Designing a Minibinder for an IDEAL Domain-Containing Protein

The target was an IDEAL domain-containing protein from Bacillota.

Target sequence: MSIETRQEKFRRIAEKRMTRIFLDMNLIANLSNRNNYMYSNQEVEGFFRAYKAKGKEVRAYFESETSVKQPLSTSFSFSYNNENSGNNNLREVKNTKFKSIAEKRMTRIFLDMNLIANLSNKKNYNYTAQEIDELFQAYENKGKEIKKYFDPLKEEFTFLN

Starting binder sequence: KITEEETNKMSDEELLEEAKKIVAEDPSDEDKNSFLSTLILALKLDKELFRIYAKEFIVEYGS

A model of the two together, with the target as the first chain:
């Protein structure tokens, strides 16, 4: 049928926007390659903590309205640098490149999530609580999927006992 | 109604002007205003992202 309900419109647009988030997250997985990039556990944890916090921020727009609306964040940056004074060794170059790309990709994810927040407006869209749970569960699951790429590779096997 | 194919031929300036025109048609629409603000932020981030957002806006919200 060519007629689109408000619920069908919500689903179609949410799928498009979340798919774009997934593609940016897939590109984040490439940053896990330690041949090309250097990163710390603190940087990885901070990145995925910000990803999770963004999901909570946007989900709040879909909750039953209490009128408490926090402004939507628009960019992500790592909170500090661990610079050596003017030292451009290979490790620092790889870390600077990691942070630059990660910040750009996460900022794009934030902007896509802000567009998802627009779908909370019942004047234009219709959705169920189950659909919202499914959408944000998918967002959370994608974060967990991509974070696994940053886990250390196992180098040794030992029996537990 | 401007089609996706037509948006592919538009310059960045033309896309922005069309988006502003769509918002001006109903200035009280919070969704359109929020979207316009977001695509302007995308323009500051990179032009390719801006084009993606502006095309989506025009196709979905244009008359």
């Amino acid at each position: 049928m060519s007629i689109e309900t408000r619920q069908e419109k919500f689903r179609r647009i949410a799928e498009k926007r979340m798919t774009r988030i997934f593609l940016d997250m897939n590109l984040i997985a490439n940053l896990s390659n330690r041949n090309n990039y250097m990163y710390s556990n603190q940087e990885v944890e901070g990145f995925f903590r910000a990803y999770k916090a963004k999901g909570k921020e946007v989900r709040a727009y879909f909750e039953s309205e209490t009128s408490v609306k926090q402004p939507l964040s628009t960019s992500f940056s790592f909170s500090y640098n661990n610079e050596n004074s003017g030292n451009n060794n290979l490790r620092e170059v790889k870390n600077t490149k990691f942070k630059s790309i990660a910040e750009k990709r996460m900022t794009r994810i934030f902007l896509d999530m802000n567009l998802i927040a627009n779908l909370s407006n019942k004047k234009n869209y219709n959705y169920t609580a189950q659909e919202i749970d499914e959408l944000f569960q998918a967002y959370e699951n994608k974060g967990k999927e991509i974070k696994k790429y940053f886990d250390p590779l196992k180098e040794e096997f030992t029996f537990l006992n | 109604k401007i089609t996706e194919e037509e948006t592919n031929k538009m310059s960045d300036e033309e896309l922005l002007e069309e988006a502003k025109k769509i918002v001006a048609e109903d200035p009280s629409d919070e969704d359109k205003n929020s979207f316009l603000s977001t695509l302007i932020l995308a323009l500051k981030l990179d032009k390719e992202l801006f084009r993606i957002y502006a095309k989506e806006f025009i196709v979905e919200y244009g008359s």

All structures were computed rather than measured, so every effect on binding drawn from them is a prediction.

1. The F57H variant was expected to bind more tightly than the starting design. The original binder could not be placed reliably on the target, whereas the variant could. His57, in helix 4, made no stable target contact, so the contacts did not explain the benefit of this more polar ring. The variant became the current lead.

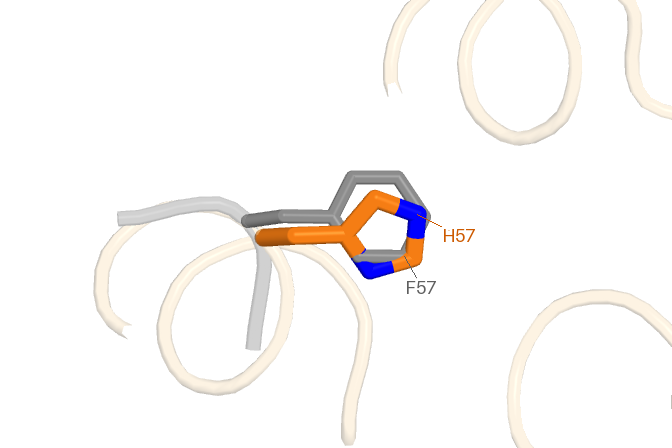
F57H is shown with the old side chain gray and the new one orange; target residues, blue in close-ups, were too distant to be drawn. Here and below, any dashes link polar atoms that lie close in one sampled model; the description keeps to bonds found in a majority of the models.

2. According to the structural model, D31F, L49Y, E56L and E60H together greatly decreased binding. In helix 4, Glu56 had formed salt bridges with target Arg17 and Arg20, Glu60 had paired with target Arg12, and Leu49 had rested against target Arg108. Asp31, in helix 3, had only grazed the target. No reliable binding mode remained, plausibly because acids complementing the arginines were removed. The current lead was kept.

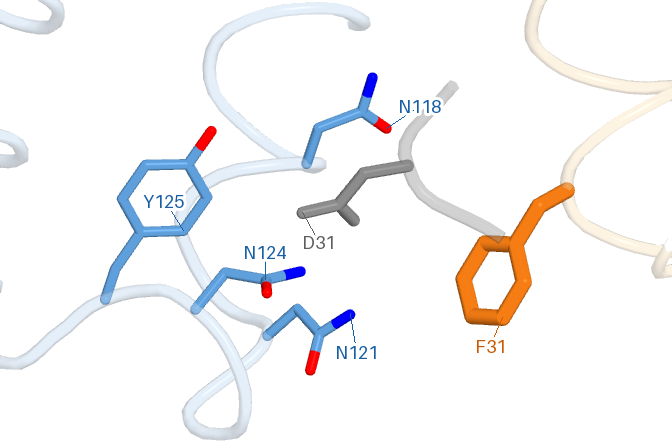
D31F is overlaid on the earlier pose beside target Asn118, Asn121, Asn124 and Tyr125.

3. Given E18I, K44R and Y53L, the binder was predicted to bind better. Positions 18 (helix 2) and 44 (helix 3) had no lasting target contact before or after. In helix 4, Tyr53 had lain against target Arg20, Leu111, Asp112 and Leu115 and hydrogen-bonded to Asp112, whereas Leu53 kept only the nonpolar contact with Leu115. Elsewhere, binder Phe35 gained packing with target Arg17, Leu49 with target Leu111, and Glu48 formed a salt bridge with target Arg108. Binder Ser34, Leu41 and Leu45 lost contacts with target Asn118, Leu111 and Lys104, respectively. The smaller leucine may have let the helices settle differently, although its effect was not isolated. All three substitutions were carried forward.

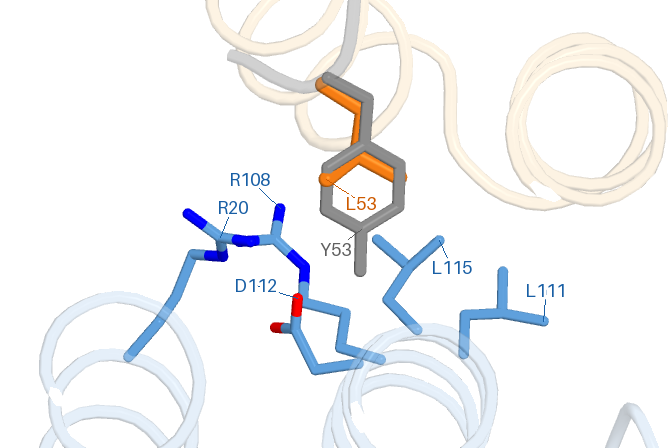
Y53L is shown with target Arg20, Arg108, Leu111, Asp112 and Leu115.

4. The K47E variant's predicted binding roughly paralleled that of the current lead. Neither side chain at this helix 4 position engaged the target steadily, which probably explained why reversing the charge mattered little. Lys47 was retained.

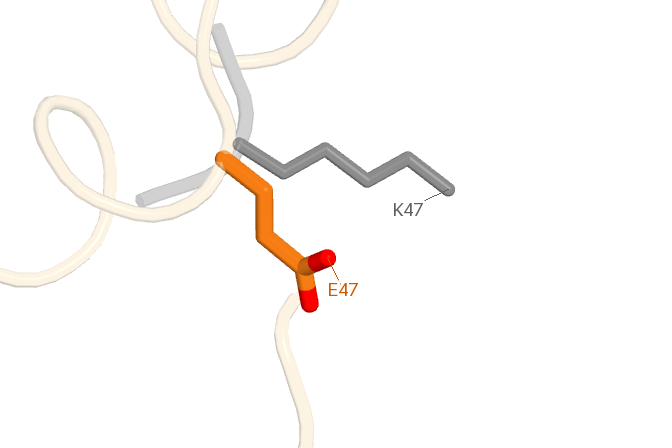
K47E is shown with no target residue near enough to draw.

5. F35H, I52V, L53A and Y61T were evaluated together, and computed binding was far weaker than the current lead's. Phe35, in helix 3, had packed against target Arg17 and Leu115. In helix 4, Ile52 had met target Arg20, Leu53 had met target Leu115, and Tyr61 had made only glancing contact. Smaller or more polar side chains presumably eroded this packing. The variant had no dependable placement and was discarded.

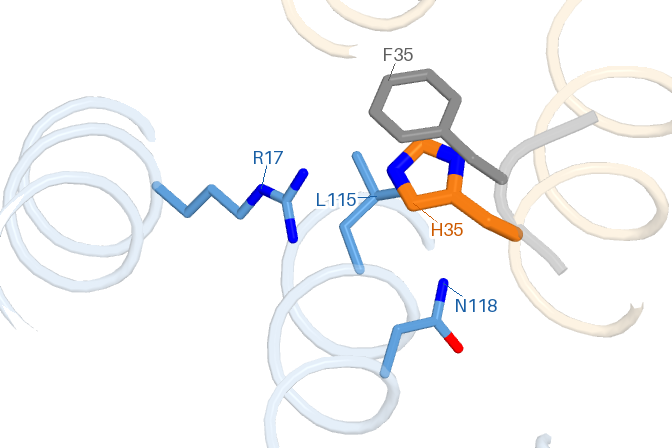
F35H is shown with target Arg17, Leu115 and Asn118.

6. For L49G, predicted binding was much lower. Leu49, in helix 4, had packed against target Arg108 and Leu111, but glycine merely brushed Arg108, and the salt bridge from binder Glu60 to target Lys16 disappeared. With the rest of the sequence unchanged, apparently nothing compensated for the missing side chain. The current lead stood.

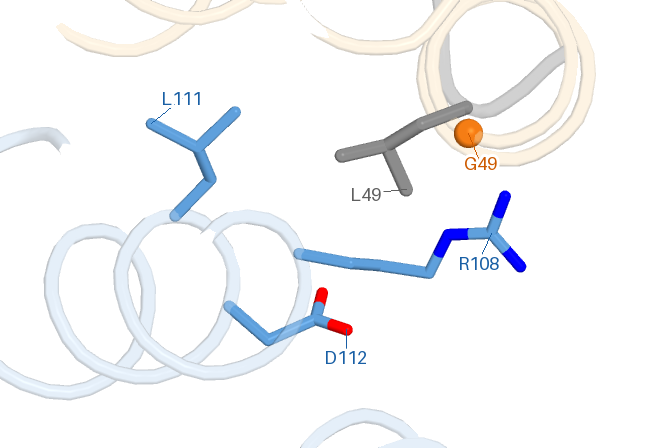
L49G is shown with target Arg108, Leu111 and Asp112.

7. The variant carrying N8D, L49G and S63N was expected to bind far less tightly than the current lead. Positions 8 (helix 1) and 63 (a loop) had no steady target contact in either form, while Gly49 again gave up the leucine's packing, the likeliest cause. Binder Ser34 gained a hydrogen bond to target Asn118 and Leu45 reached target Thr107, but these evidently did not suffice. Nothing was carried forward.

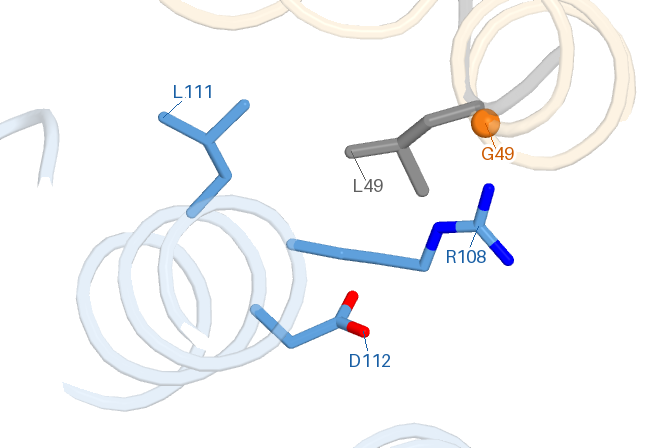
L49G appears beside target Arg108, Leu111 and Asp112.

8. In the structural model, A19M, P27G and D31V sharply decreased binding. Ala19 (helix 2) and Pro27 (a loop) had lacked stable target contacts, while Asp31 had packed against and hydrogen-bonded to target Tyr125. The variant could not be positioned with confidence and was dropped. The lost bond could not be separated from possible effects on the binder's fold, such as a looser loop.

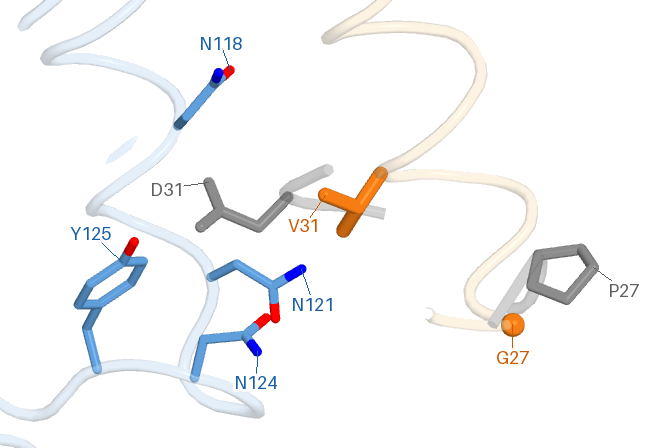
D31V and P27G are overlaid on the earlier pose with target Asn118, Asn121, Asn124 and Tyr125.

9. With E48Y, I52D, L53D and Y61W, all in helix 4, the binder was predicted to bind much worse. The substitutions removed the acid paired with target Arg108, enlarged the marginal residue 61, and put charges where Ile52 and Leu53 had packed against target Arg20 and Leu115. Burying aspartate against leucine is costly and may have contributed. No credible arrangement emerged, and the current lead remained.

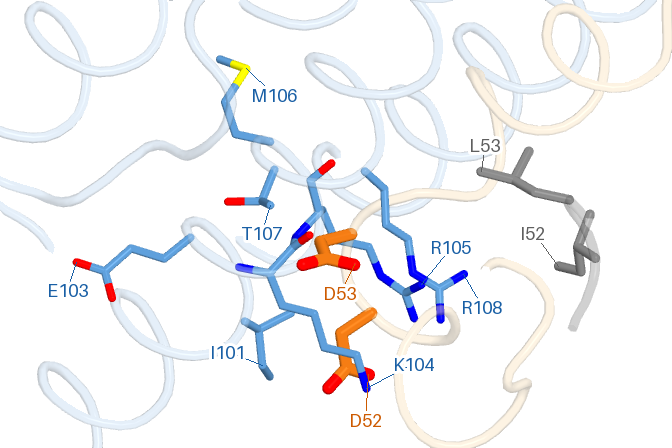
L53D and I52D are overlaid on the earlier pose, with target residues including Lys104, Arg105, Thr107 and Arg108.

10. In predicted binding, the variant with D31V, F35L and R44I fell far below the current lead. Within helix 3, Asp31 had bonded to target Tyr125 and Phe35 had lain against target Arg17 and Leu115, while Arg44 had no steady partner on the target. Altering the contacting residues together may have unseated the helix. The variant lacked a reliable pose and was set aside.

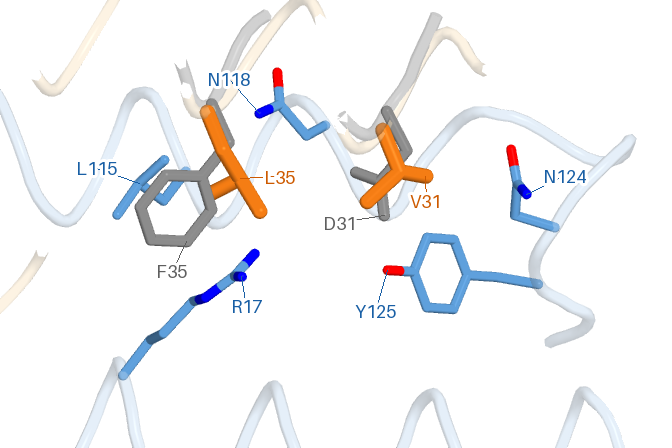
D31V and F35L are overlaid on the earlier pose near target Arg17, Leu115 and Tyr125.

11. I18E, D29G, D31V and F35L were evaluated next, and modelled binding was far weaker than the current lead's. Ile18 had made no stable target contact, and Asp29, in helix 3, had only skimmed target Asn124. Placement was again uncertain, this time with Arg44 intact, which cast suspicion on the shared D31V and F35L pair. None was adopted.

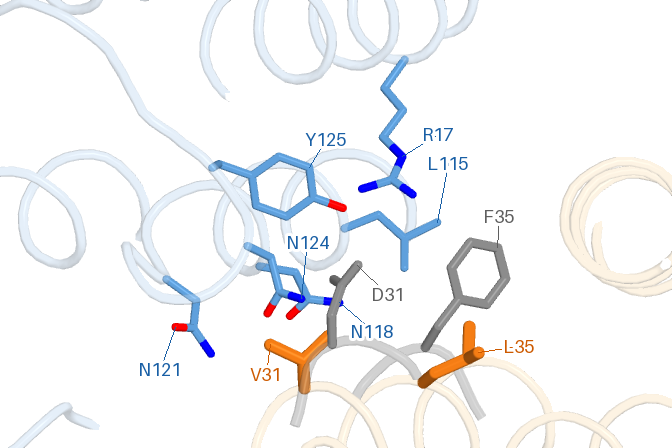
D31V and F35L are superimposed on the earlier pose near target Arg17, Leu115, Asn121 and Tyr125.

12. For D29G, S34A and F35L, all in helix 3, predicted binding was much lower. Asp29 and Ser34 had lightly touched target Asn124 and Asn118, respectively, so the Phe35 ring was the most substantial contact altered, although glycine could also have destabilized the helix. The complex was poorly defined, and the current lead was kept.

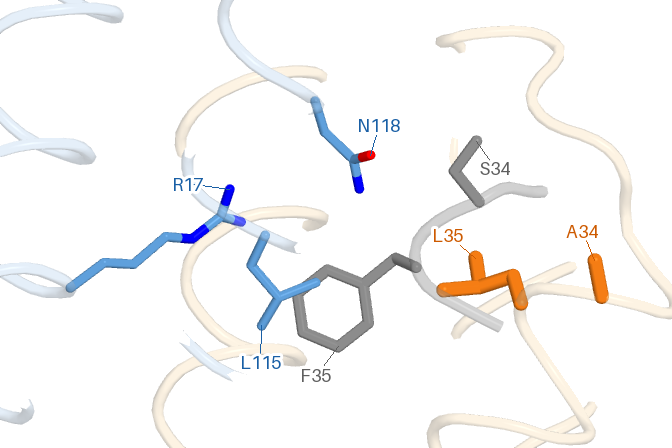
F35L and S34A are overlaid on the earlier pose with target Arg17, Leu115 and Asn118.

13. The L43F variant was expected to bind about as well as the current lead. Neither residue at this helix 3 position held a target contact, so the added bulk seemed tolerated but unproductive. Leu43 stayed.

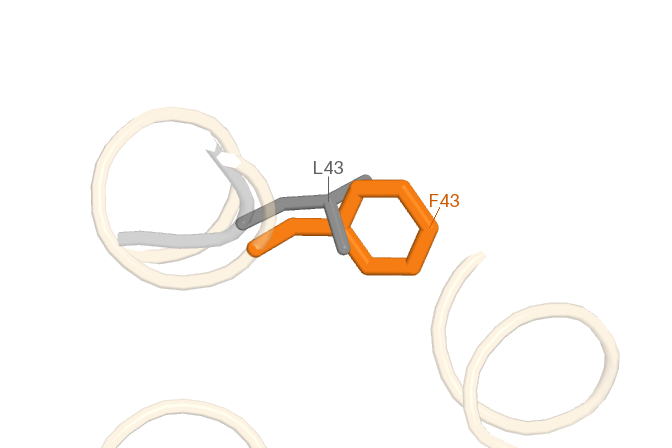
L43F is shown with no target residue within drawing range.

14. According to the structural model, D46R, E48M, L53K and E60D strongly decreased binding. Loop residue Asp46 and helix 4 residue Glu48 had formed salt bridges with target Arg108. Further along, Leu53 had met target Leu115, and Glu60 had paired with target Arg12 and Lys16 while touching Ile13. Adding positive charges while removing or shortening acids probably suited this basic surface poorly. The variant found no trustworthy placement and was rejected.

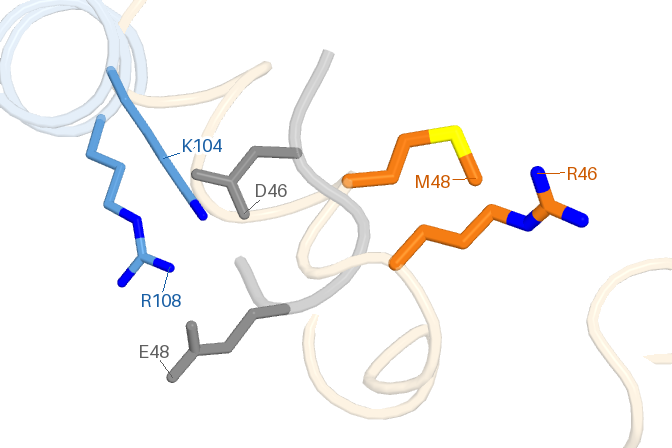
D46R and E48M are overlaid on the earlier pose with target Lys104 and Arg108.

15. Given D29P, D31V, F35L and L49Y, the binder was predicted to bind far worse. It repeated the pair from rounds 10 and 11, introduced proline into helix 3, and put a bulky ring where Leu49 had fitted against target Arg108 and Leu111. With no well-defined complex, these effects could not be separated. The current lead was unchanged.

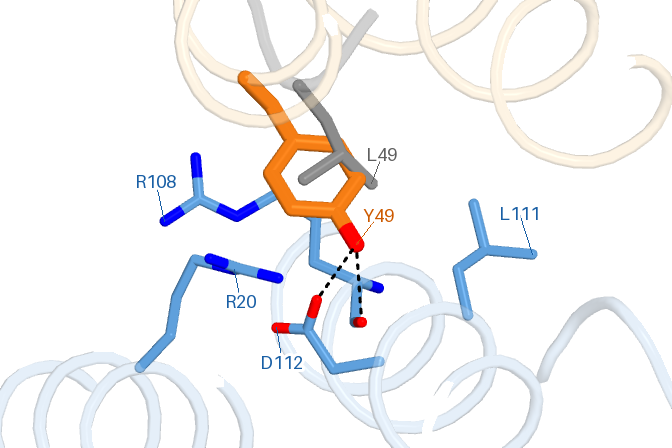
L49Y is shown with target Arg20, Arg108, Leu111 and Asp112.

16. The E13K variant's computed binding approximately matched the current lead's. Position 13, in helix 2, made no persistent target contact with either charge, consistent with the neutral result. Glu13 was retained.

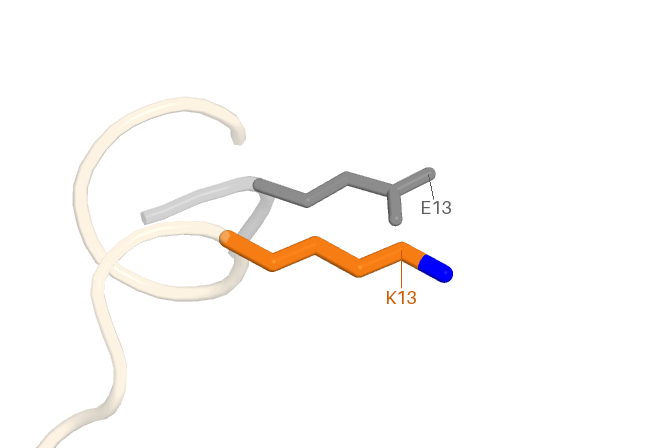
E13K is shown with no target residue close enough to include.

17. D31V, F35Y, L45G and L49G were evaluated together, and predicted binding was far stronger than the current lead's. In helix 3, Val31 gave up the contact with target Tyr125, and Tyr35 those with target Arg17 and Leu115. Loop residue Gly45 lost a light touch on target Thr74 and Thr107, and Gly49 only grazed target Arg108. The binder shifted: its Thr38 left target Leu111 and Leu115, and its Leu41 left target Thr74. Meanwhile, binder Glu30 gained packing and a backbone hydrogen bond with target Asn118, plus a hydrogen bond to target Asn124. The new seating may explain why L49G, unfavorable alone, was accommodated, but no single substitution could be credited. All four were kept.

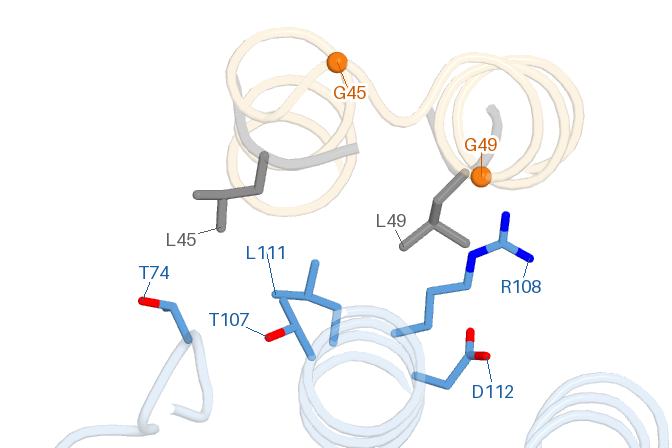
L49G and L45G are shown with target Thr74, Thr107, Arg108, Leu111 and Asp112.

The round 17 variant was the best overall, with a confidently modelled interface and far better predicted binding than the start. It carried E18I, D31V, F35Y, K44R, L45G, L49G, Y53L and F57H.

Final binder sequence: KITEEETNKMSDEELLEIAKKIVAEDPSDEVKNSYLSTLILALRGDKEGFRILAKEHIVEYGS

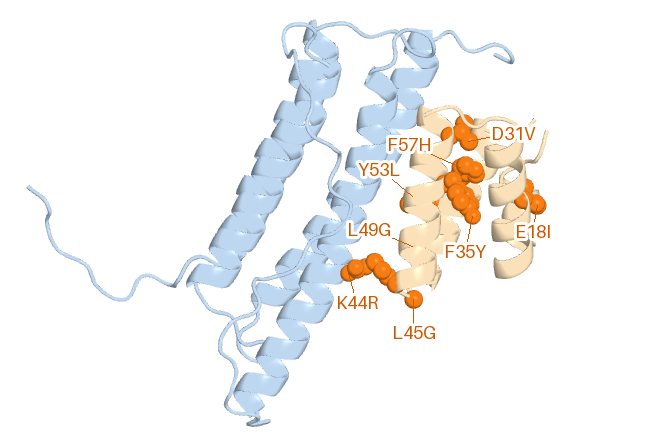
The final complex shows the target in pale blue and the binder in pale orange, with side chains that differ from the start as orange spheres.

The predictions favored acidic binder residues facing the target's arginines: Asp46 and Glu48 at Arg108, Glu56 at Arg17 and Arg20, and Glu60 at Arg12. They also favored aliphatic packing, with binder Ile40 and Leu41 against target Leu111, Ile52 against target Arg20, and Leu53 against target Leu115. Binder Ser37 and Arg44 added packing with target Leu111 and Thr107, respectively. Hydrogen bonding called for polar residues early in helix 3, where Glu30 engaged target Asn118, Asn124 and Tyr125, and Asn33 engaged target Asn118 and the Asn114 backbone.

The predictions disfavored combinations that removed the salt-bridging acids, shrank or charged binder positions 52 and 53, or placed leucine at 35 or tyrosine at 49. Single substitutions at the noncontacting positions 13, 43 and 47 offered little. Val31 and Gly49 were favored only together with Tyr35 and Gly45 in the shifted pose, so those four are best treated as a set.